Substitutions in a nanobody designed against an Enterococcus Mrr domain protein

The target was a type IV restriction endonuclease Mrr domain-containing protein from Enterococcus, and the sequence used may represent a single domain. The binding site comprised one face of a helix, the strand following it and a short stretch near the C terminus.

Target sequence: MNELLTENEVVEIMMSYLNSQGYTIERYATTTQTGIDIEAFKNGNKICIEAKGATSSMKDSARYGKPFNDNQVKNHIGKAVVAALKVLNQECKDTISAIALPNNATHKKQINEIQTPLKQLGIKVFLVSKDNVLDYF

Starting nanobody (VHH, 119 residues): EVQLVESGGGLVQAGGSLRLSCAASGFTFSDEAYGWYRQAPGKQRVVVASIGPGGYAAYPDSVKGRFTISRDNAKNTVYLQMNSLKPEDTAVYYCAKHEFRDGIVYEHWGQGTQVTVSS

Modelled complex:
């Protein structure tokens, strides 16, 4: 939990994790690309993941290497939830919609506050650290 | 053209160890991940290890703790250290390279190397 992951690092870790779970990665996005961050398939079942980082991916940013504050994290999670809901609306019913977040206190606190409705909607959440991916709910 | 050549397979007794190598050659770009897969007779090819461009390694539960994937970017080589081998690990092992370019994933596969674990 002591490492500040960028969004690109969360994406890279999640792709390796998904590969190890039998998924084939079909498409991914970095900070310079648009669309859902990861699309992957396993046995005909699709998973779409929206990822957020704990610090800026932009090395030129004044915030590079500094953790996002509570308001920034709230905004990032809000955007991720909207993206996850769009997946549920746009994809076939067998598609898994997921959000990947850094495994730290700030992101965990915010996502816990909306856990029940996310679970009811079938939106999965992963918590990501440098050495681990936790299938959180 | 990318080519992947696996080596290091063979016959080993249960409880033993093997180290597989996957040498990549040809012109490629740098954002690459690798995986090791295996296919037992009559079964589907399944993943046993993956490693990303940044070095994050992940494993399915069936081999976690026994197998270790690593990469040497200077040699364009990926390794699979297999310890505490069991007869059910008997399979043809394949190396795969996942090249990430402009939001698209390109897959490259090797020819496979046989690993046989005797009881």
């Amino acid at each position: 939990m002591n490492e500040l992951l960028t969004e690109n690092e969360v994406v890279e870790i999640m792709m390796s994790y998904l590969n190890s779970q039998g998924y084939t990665i079909e498409r991914y996005a970095t900070t310079t690309q648009t669309g859902i961050d990861i699309e992957a398939f396993k046995n005909g079942n699709k998973i779409c993941i929206e990822a957020k980082g704990a610090t800026s991916s932009m090395k030129d940013s004044a915030r590079y290497g500094k953790p996002f504050n509570d308001n920034q994290v709230k905004n990032h999670i809000g955007k991720a939830v909207v993206a996850a809901l769009k997946v549920l609306n746009q994809e076939c019913k067998d598609t898994i919609s997921a959000i990947a977040l850094p495994n730290n206190a700030t992101h965990k606190k915010q996502i816990n506050e909306i856990q029940t409705p996310l679970k009811q909607l079938g939106i999965k959440v992963f918590l990501v650290s440098k050495d681990n991916v936790l299938d959180y709910f | 053209e990318v080519q992947l050549v696996e080596s290091g397979g063979g016959l080993v007794q249960a409880g033993g160890s093997l180290r597989l190598s996957c040498a990549a050659s040809g012109f490629t770009f740098s954002d690459e991940a690798y995986g090791w897969y295996r296919q037992a007779p009559g079964k589907q090819r399944v993943v046993v290890a993956s490693i990303g461009p940044g070095g994050y390694a992940a494993y399915p539960d069936s081999v976690k703790g026994r197998f270790t994937i690593s990469r040497d970017n200077a040699k364009n080589t990926v390794y699979l250290q297999m310890n505490s081998l069991k007869p059910e690990d008997t399979a043809v092992y394949y190396c795969a390279k996942h090249e990430f370019r402009d939001g698209i994933v390109y897959e490259h596969w090797g020819q496979g190397t046989q690993v046989t674990v005797s009881s």

Both chains were numbered sequentially, without an antibody numbering scheme. In the starting design, the nanobody's CDR2 lay against the target helix around I13, S16 and Y17, with framework residue V47 resting on target N19 and S20. CDR3 reached from target M15 and N19 to the strand at I25 and Y28.

All structures and binding effects described here, however plausible, are predictions and were not measured. Each variant was built from and compared with the template, the best design up to that point.

Variant 1 combined G to R at position 54, H to Q at position 98 and E to Y at position 107, which together made predicted binding much stronger. In CDR2, G54 had only grazed target E12, whereas R54 lay against target E9 and E12 and formed a salt bridge with the latter. In CDR3, Q98 kept the histidine's hydrogen bond to target N19. Y107 turned a marginal contact with target T24 into close packing and hydrogen bonded to the backbone of target I25. A positive charge beside an acidic patch and a hydroxyl beside a strand both suited the site, but the gain could not be assigned to one substitution. This variant became the template.

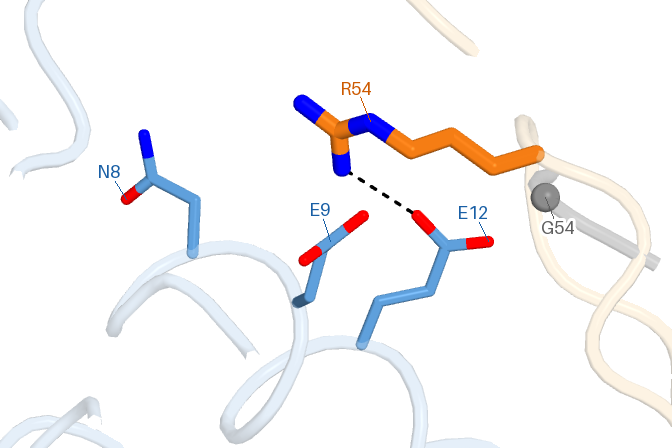
G to R at position 54 is shown with target N8, E9 and E12, with the old side chain in gray, the new one in orange and target residues in blue. Throughout, dashed lines are the polar contacts of just the one model drawn; the text goes by what most predictions agree on, which may be fewer bonds.

Variant 2 carried G to S at position 52, which, per the model, probably boosted affinity for the target. The glycine in CDR2 had hydrogen bonded through its backbone to target S16. Serine instead packed against target E12 and hydrogen bonded to it, while binder S50 gained a bond to target S16. A small hydroxyl side chain apparently could reach the glutamate without crowding the helix. S52 was carried forward in the new template.

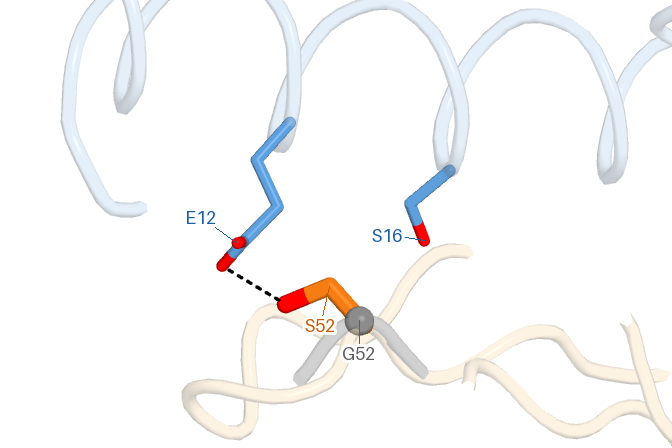
G to S at position 52 is shown with target E12 and S16.

In variant 3, S to E at position 52 had a strongly unfavorable predicted effect on binding. The nanobody could no longer be placed reliably on the target, so no new contacts could be read. Glutamate is longer than serine and would bring a negative charge up to target E12, suggesting crowding, repulsion or both. The template was unchanged.

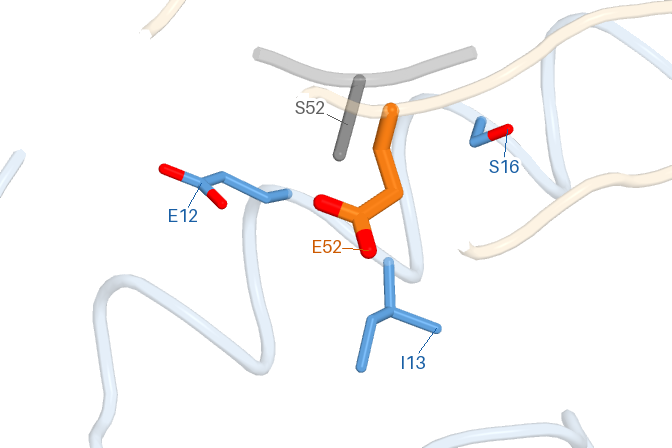
S to E at position 52 is shown with target E12, I13 and S16.

In variant 4, S to I at position 52 made computed binding much weaker, again leaving the binding geometry uncertain. Isoleucine is uncharged, but it is branched and cannot replace the serine's hydrogen bond to target E12. Charge alone therefore could not explain both losses at this position, and limited space seemed the likelier common cause. The template kept S52.

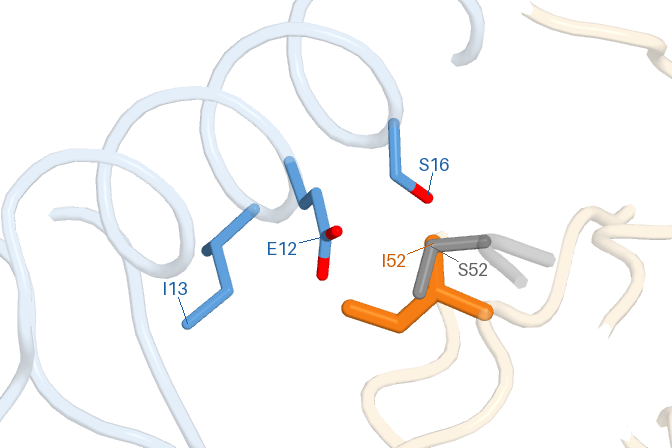
S to I at position 52 is shown with target E12, I13 and S16.

Variant 5 introduced R to E at position 101 in CDR3, which the model indicated probably lowered affinity. R101 had made a backbone hydrogen bond to target Y28. E101 hardly reached that residue, and binder G103 also lost one of its bonds to it. Because the lost bonds involved the binder's main chain, the charge reversal may have acted by shifting the loop. The substitution was not kept.

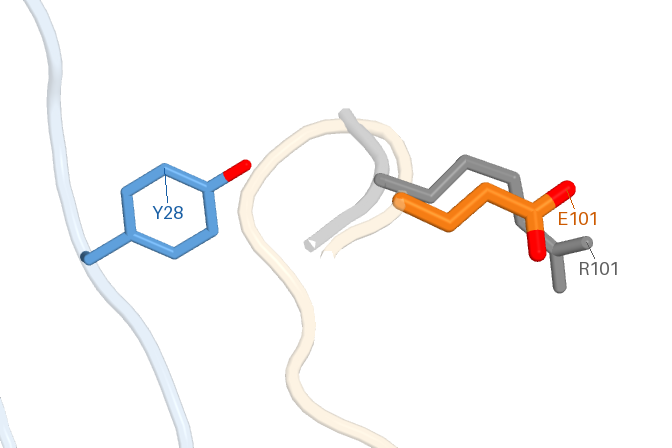
R to E at position 101 is shown with target Y28.

Variant 6 changed CDR3 by Q to L at position 98, I to W at position 104 and Y to F at position 107. The predicted effect was highly unfavorable, and no dependable complex emerged. In the template, Q98 and Y107 both hydrogen bonded to target N19, and Y107 also bonded to the backbone of target I25. Leucine and phenylalanine side chains cannot make these bonds. Tryptophan added bulk where I104 had only skimmed target E26, R27 and Y28. This variant could not separate the three effects, and the template stood.

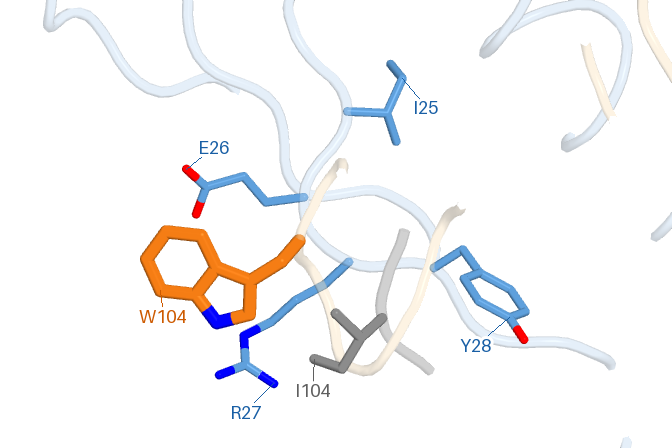
I to W at position 104 is shown with target I25, E26, R27 and Y28, with the variant overlaid on the template's pose.

Variant 7 paired S to Q at position 50 with Y to S at position 59, both in CDR2, and made modelled binding weaker. S50 had hydrogen bonded to target S16, whereas Q50 rested against target S16 and N19 without those bonds. Y59 had brushed target S20 and Q21, and S59 brushed only S20. Glutamine may have been too long to reproduce the serine's bonding, although removal of the aromatic ring could also have contributed. Neither substitution was retained.

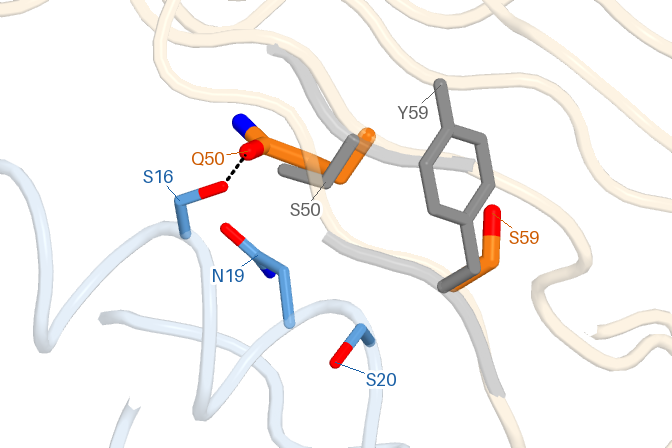
S to Q at position 50 and Y to S at position 59 are shown with target S16, N19 and S20.

In variant 8, Y to S at position 56 probably lowered affinity sharply, according to the model. This CDR2 tyrosine had packed against target E12, I13 and K130 and made a backbone hydrogen bond to target S16. With serine, no trustworthy binding orientation was found. The large ring presumably bridged the target's helix and C-terminal stretch, a distance serine could not span. Y56 remained in the template.

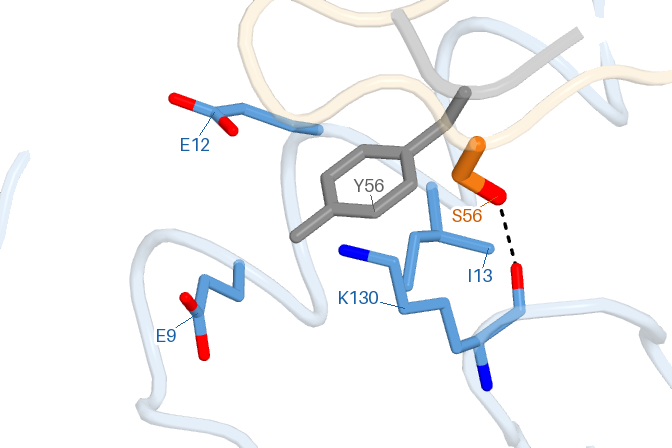
Y to S at position 56 is shown with target E9, E12, I13 and K130.

Variant 9 combined R to G at position 54 with G to K at position 103, and the computed effect on binding was unfavorable. G54 held no stable contact where arginine had engaged target E9 and E12. Nearby, binder S52 lost its hydrogen bond to target E12, and binder S50 and Y56 each lost one to target S16. In CDR3, K103 kept the main-chain pairing with target Y28 but lost the glycine's other bond to it. The contacts suggested a loosened CDR2, though neither substitution was tested alone. The template was retained.

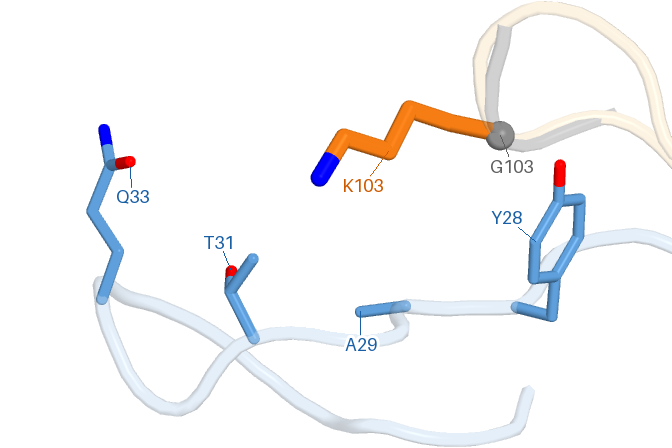
G to K at position 103 is shown with target Y28, A29, T31 and Q33.

In variant 10, Y to F at position 107 alone made predicted binding much weaker. The tyrosine had hydrogen bonded to target N19 and the I25 backbone while lying against target T24. Phenylalanine, which lacks only the hydroxyl, maintained none of these contacts. The hydroxyl thus appeared to anchor the ring between the target's helix and strand, and its removal may have been enough to account for variant 6. The template kept Y107.

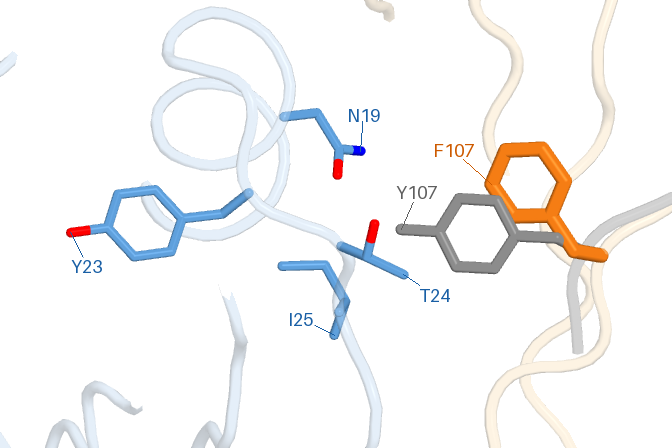
Y to F at position 107 is shown with target N19, Y23, T24 and I25.

Variant 11 carried F to R at position 100 and G to I at position 103, which, per the model, probably left affinity about the same. F100 had packed against target M15 and Y28, whereas R100 gave up M15 and hydrogen bonded to target Y28 and Q33. I103 preserved the main-chain pairing with target Y28 and added packing against target Y28, A29 and Q33. Meanwhile, binder S50, Q98 and R101 each lost a hydrogen bond. Gains at the CDR3 tip seemed to offset losses elsewhere, and the template was not replaced.

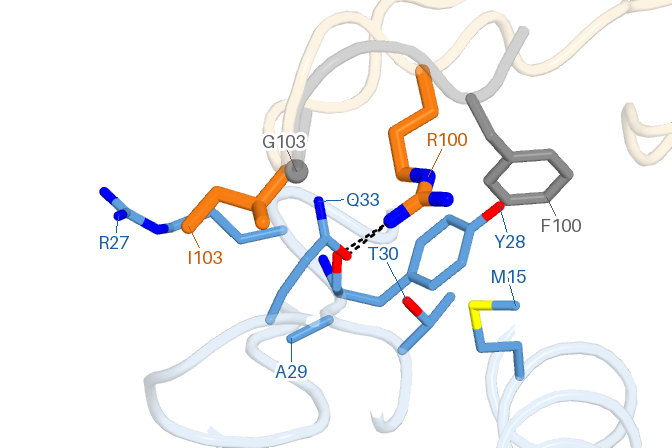
G to I at position 103 and F to R at position 100 are shown with target M15, Y28, A29, Q33 and their neighbors.

In variant 12, S to R at position 52 with Y to V at position 107 had a strongly unfavorable modelled effect, yielding no reliable arrangement of the complex. Arginine might have paired with target E12 in place of the serine's hydrogen bond, but it was probably too large for this position. Valine lacked both the ring and the hydroxyl through which Y107 had engaged the target. Either change could have caused the loss, and neither was kept.

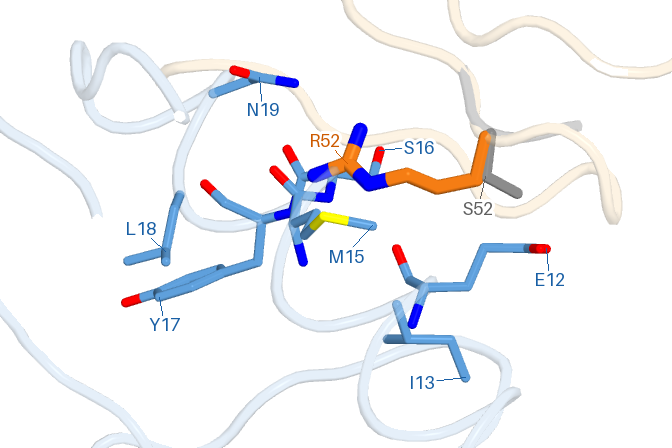
S to R at position 52 is shown with target E12, I13 and M15 through N19, with the variant overlaid on the template's pose.

Variant 13 paired E to N at position 32 with A to M at position 58 and made computed binding stronger. In CDR2, A58 had scarcely reached target S16, Y17 and S20, whereas M58 packed against target S16, Y17, D131 and N132. The long, flexible side chain appeared to fill space between the helix and the C-terminal stretch. Position 32 in CDR1 had no persistent target contact before or after, so the contacts did not explain any part it played. Both substitutions entered the template.

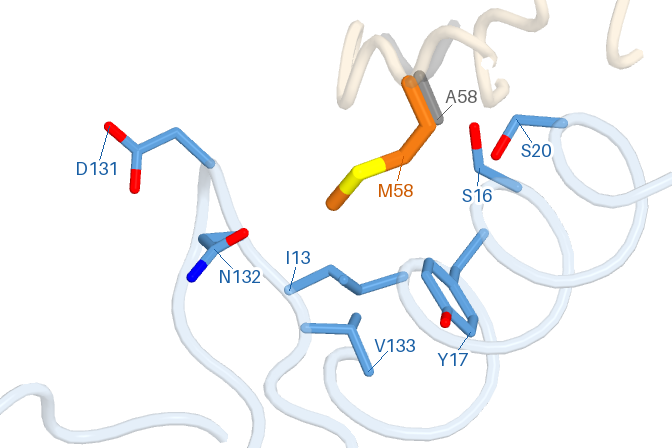
A to M at position 58 is shown with target S16, Y17, D131, N132 and their neighbors.

In variant 14, M to Q at position 58 probably lowered affinity, according to the model. Glutamine still lay against target S16 and Y17 but lost the methionine's contacts with target D131 and N132. Since the two side chains are similar in length, the position seemed to favor nonpolar character as well as reach. The template kept M58.

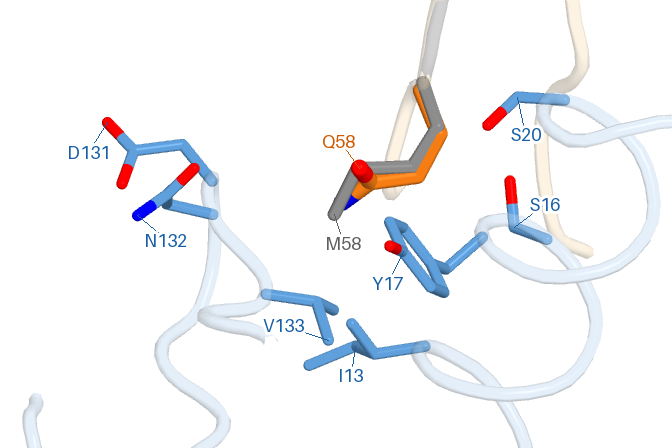
M to Q at position 58 is shown with target S16, Y17, D131, N132 and their neighbors.

In variant 15, R to S at position 54 had an approximately neutral predicted effect on binding. Serine gave up the salt bridge and the packing against target E9 and E12, but it kept the backbone hydrogen bond to E12 and added another through its hydroxyl. The positive charge therefore appeared dispensable when another hydrogen-bond donor engaged that glutamate. The template was unchanged.

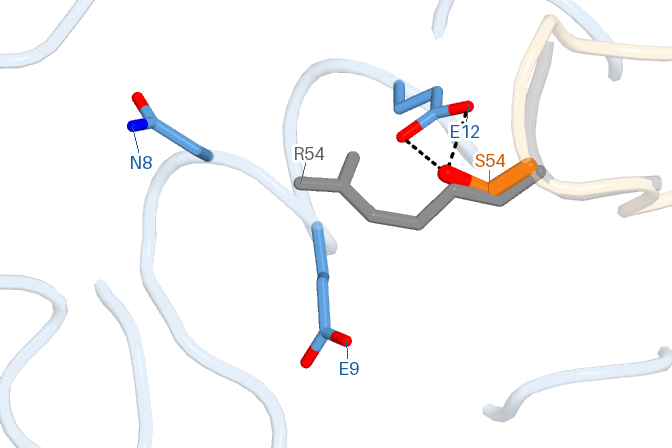
R to S at position 54 is shown with target N8, E9 and E12.

Variant 13 was the best design overall, with a confidently modelled interface and much stronger predicted binding than the starting nanobody. It differed from the start in carrying N32, S52, R54, M58, Q98 and Y107.

Final sequence: EVQLVESGGGLVQAGGSLRLSCAASGFTFSDNAYGWYRQAPGKQRVVVASISPRGYAMYPDSVKGRFTISRDNAKNTVYLQMNSLKPEDTAVYYCAKQEFRDGIVYYHWGQGTQVTVSS

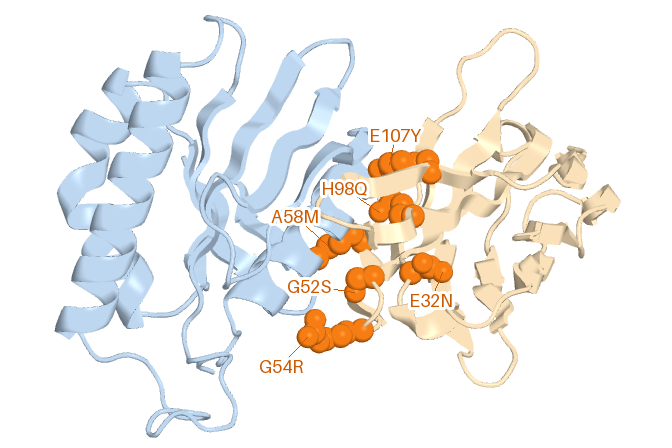
The whole final complex is shown with the target in pale blue, the binder in pale orange and the side chains that differ from the start as orange spheres.

Taken together, the predictions favored a binder that held the target helix with CDR2 and the adjoining strand with CDR3. In CDR2, they favored small hydroxyl side chains at positions 50 and 52, facing target S16 and E12, and a hydrogen-bond donor at 54, where arginine and serine performed alike. A large aromatic residue at 56 and a long nonpolar one at 58 linked the helix to the target's C-terminal stretch. In CDR3, they favored tyrosine at 107, bonded to target N19 and I25, and a loop shape that let the backbone at 101, 103 and 105 bond to target Y28 and E26. Binder Q98 added a bond to target N19, although its contribution was never isolated, and positions 100 and 103 tolerated one paired change. The predictions disfavored bulky or acidic residues at 52, a small residue at 56, a polar amide in place of methionine at 58, glutamate at 101 and loss of the hydroxyl at 107.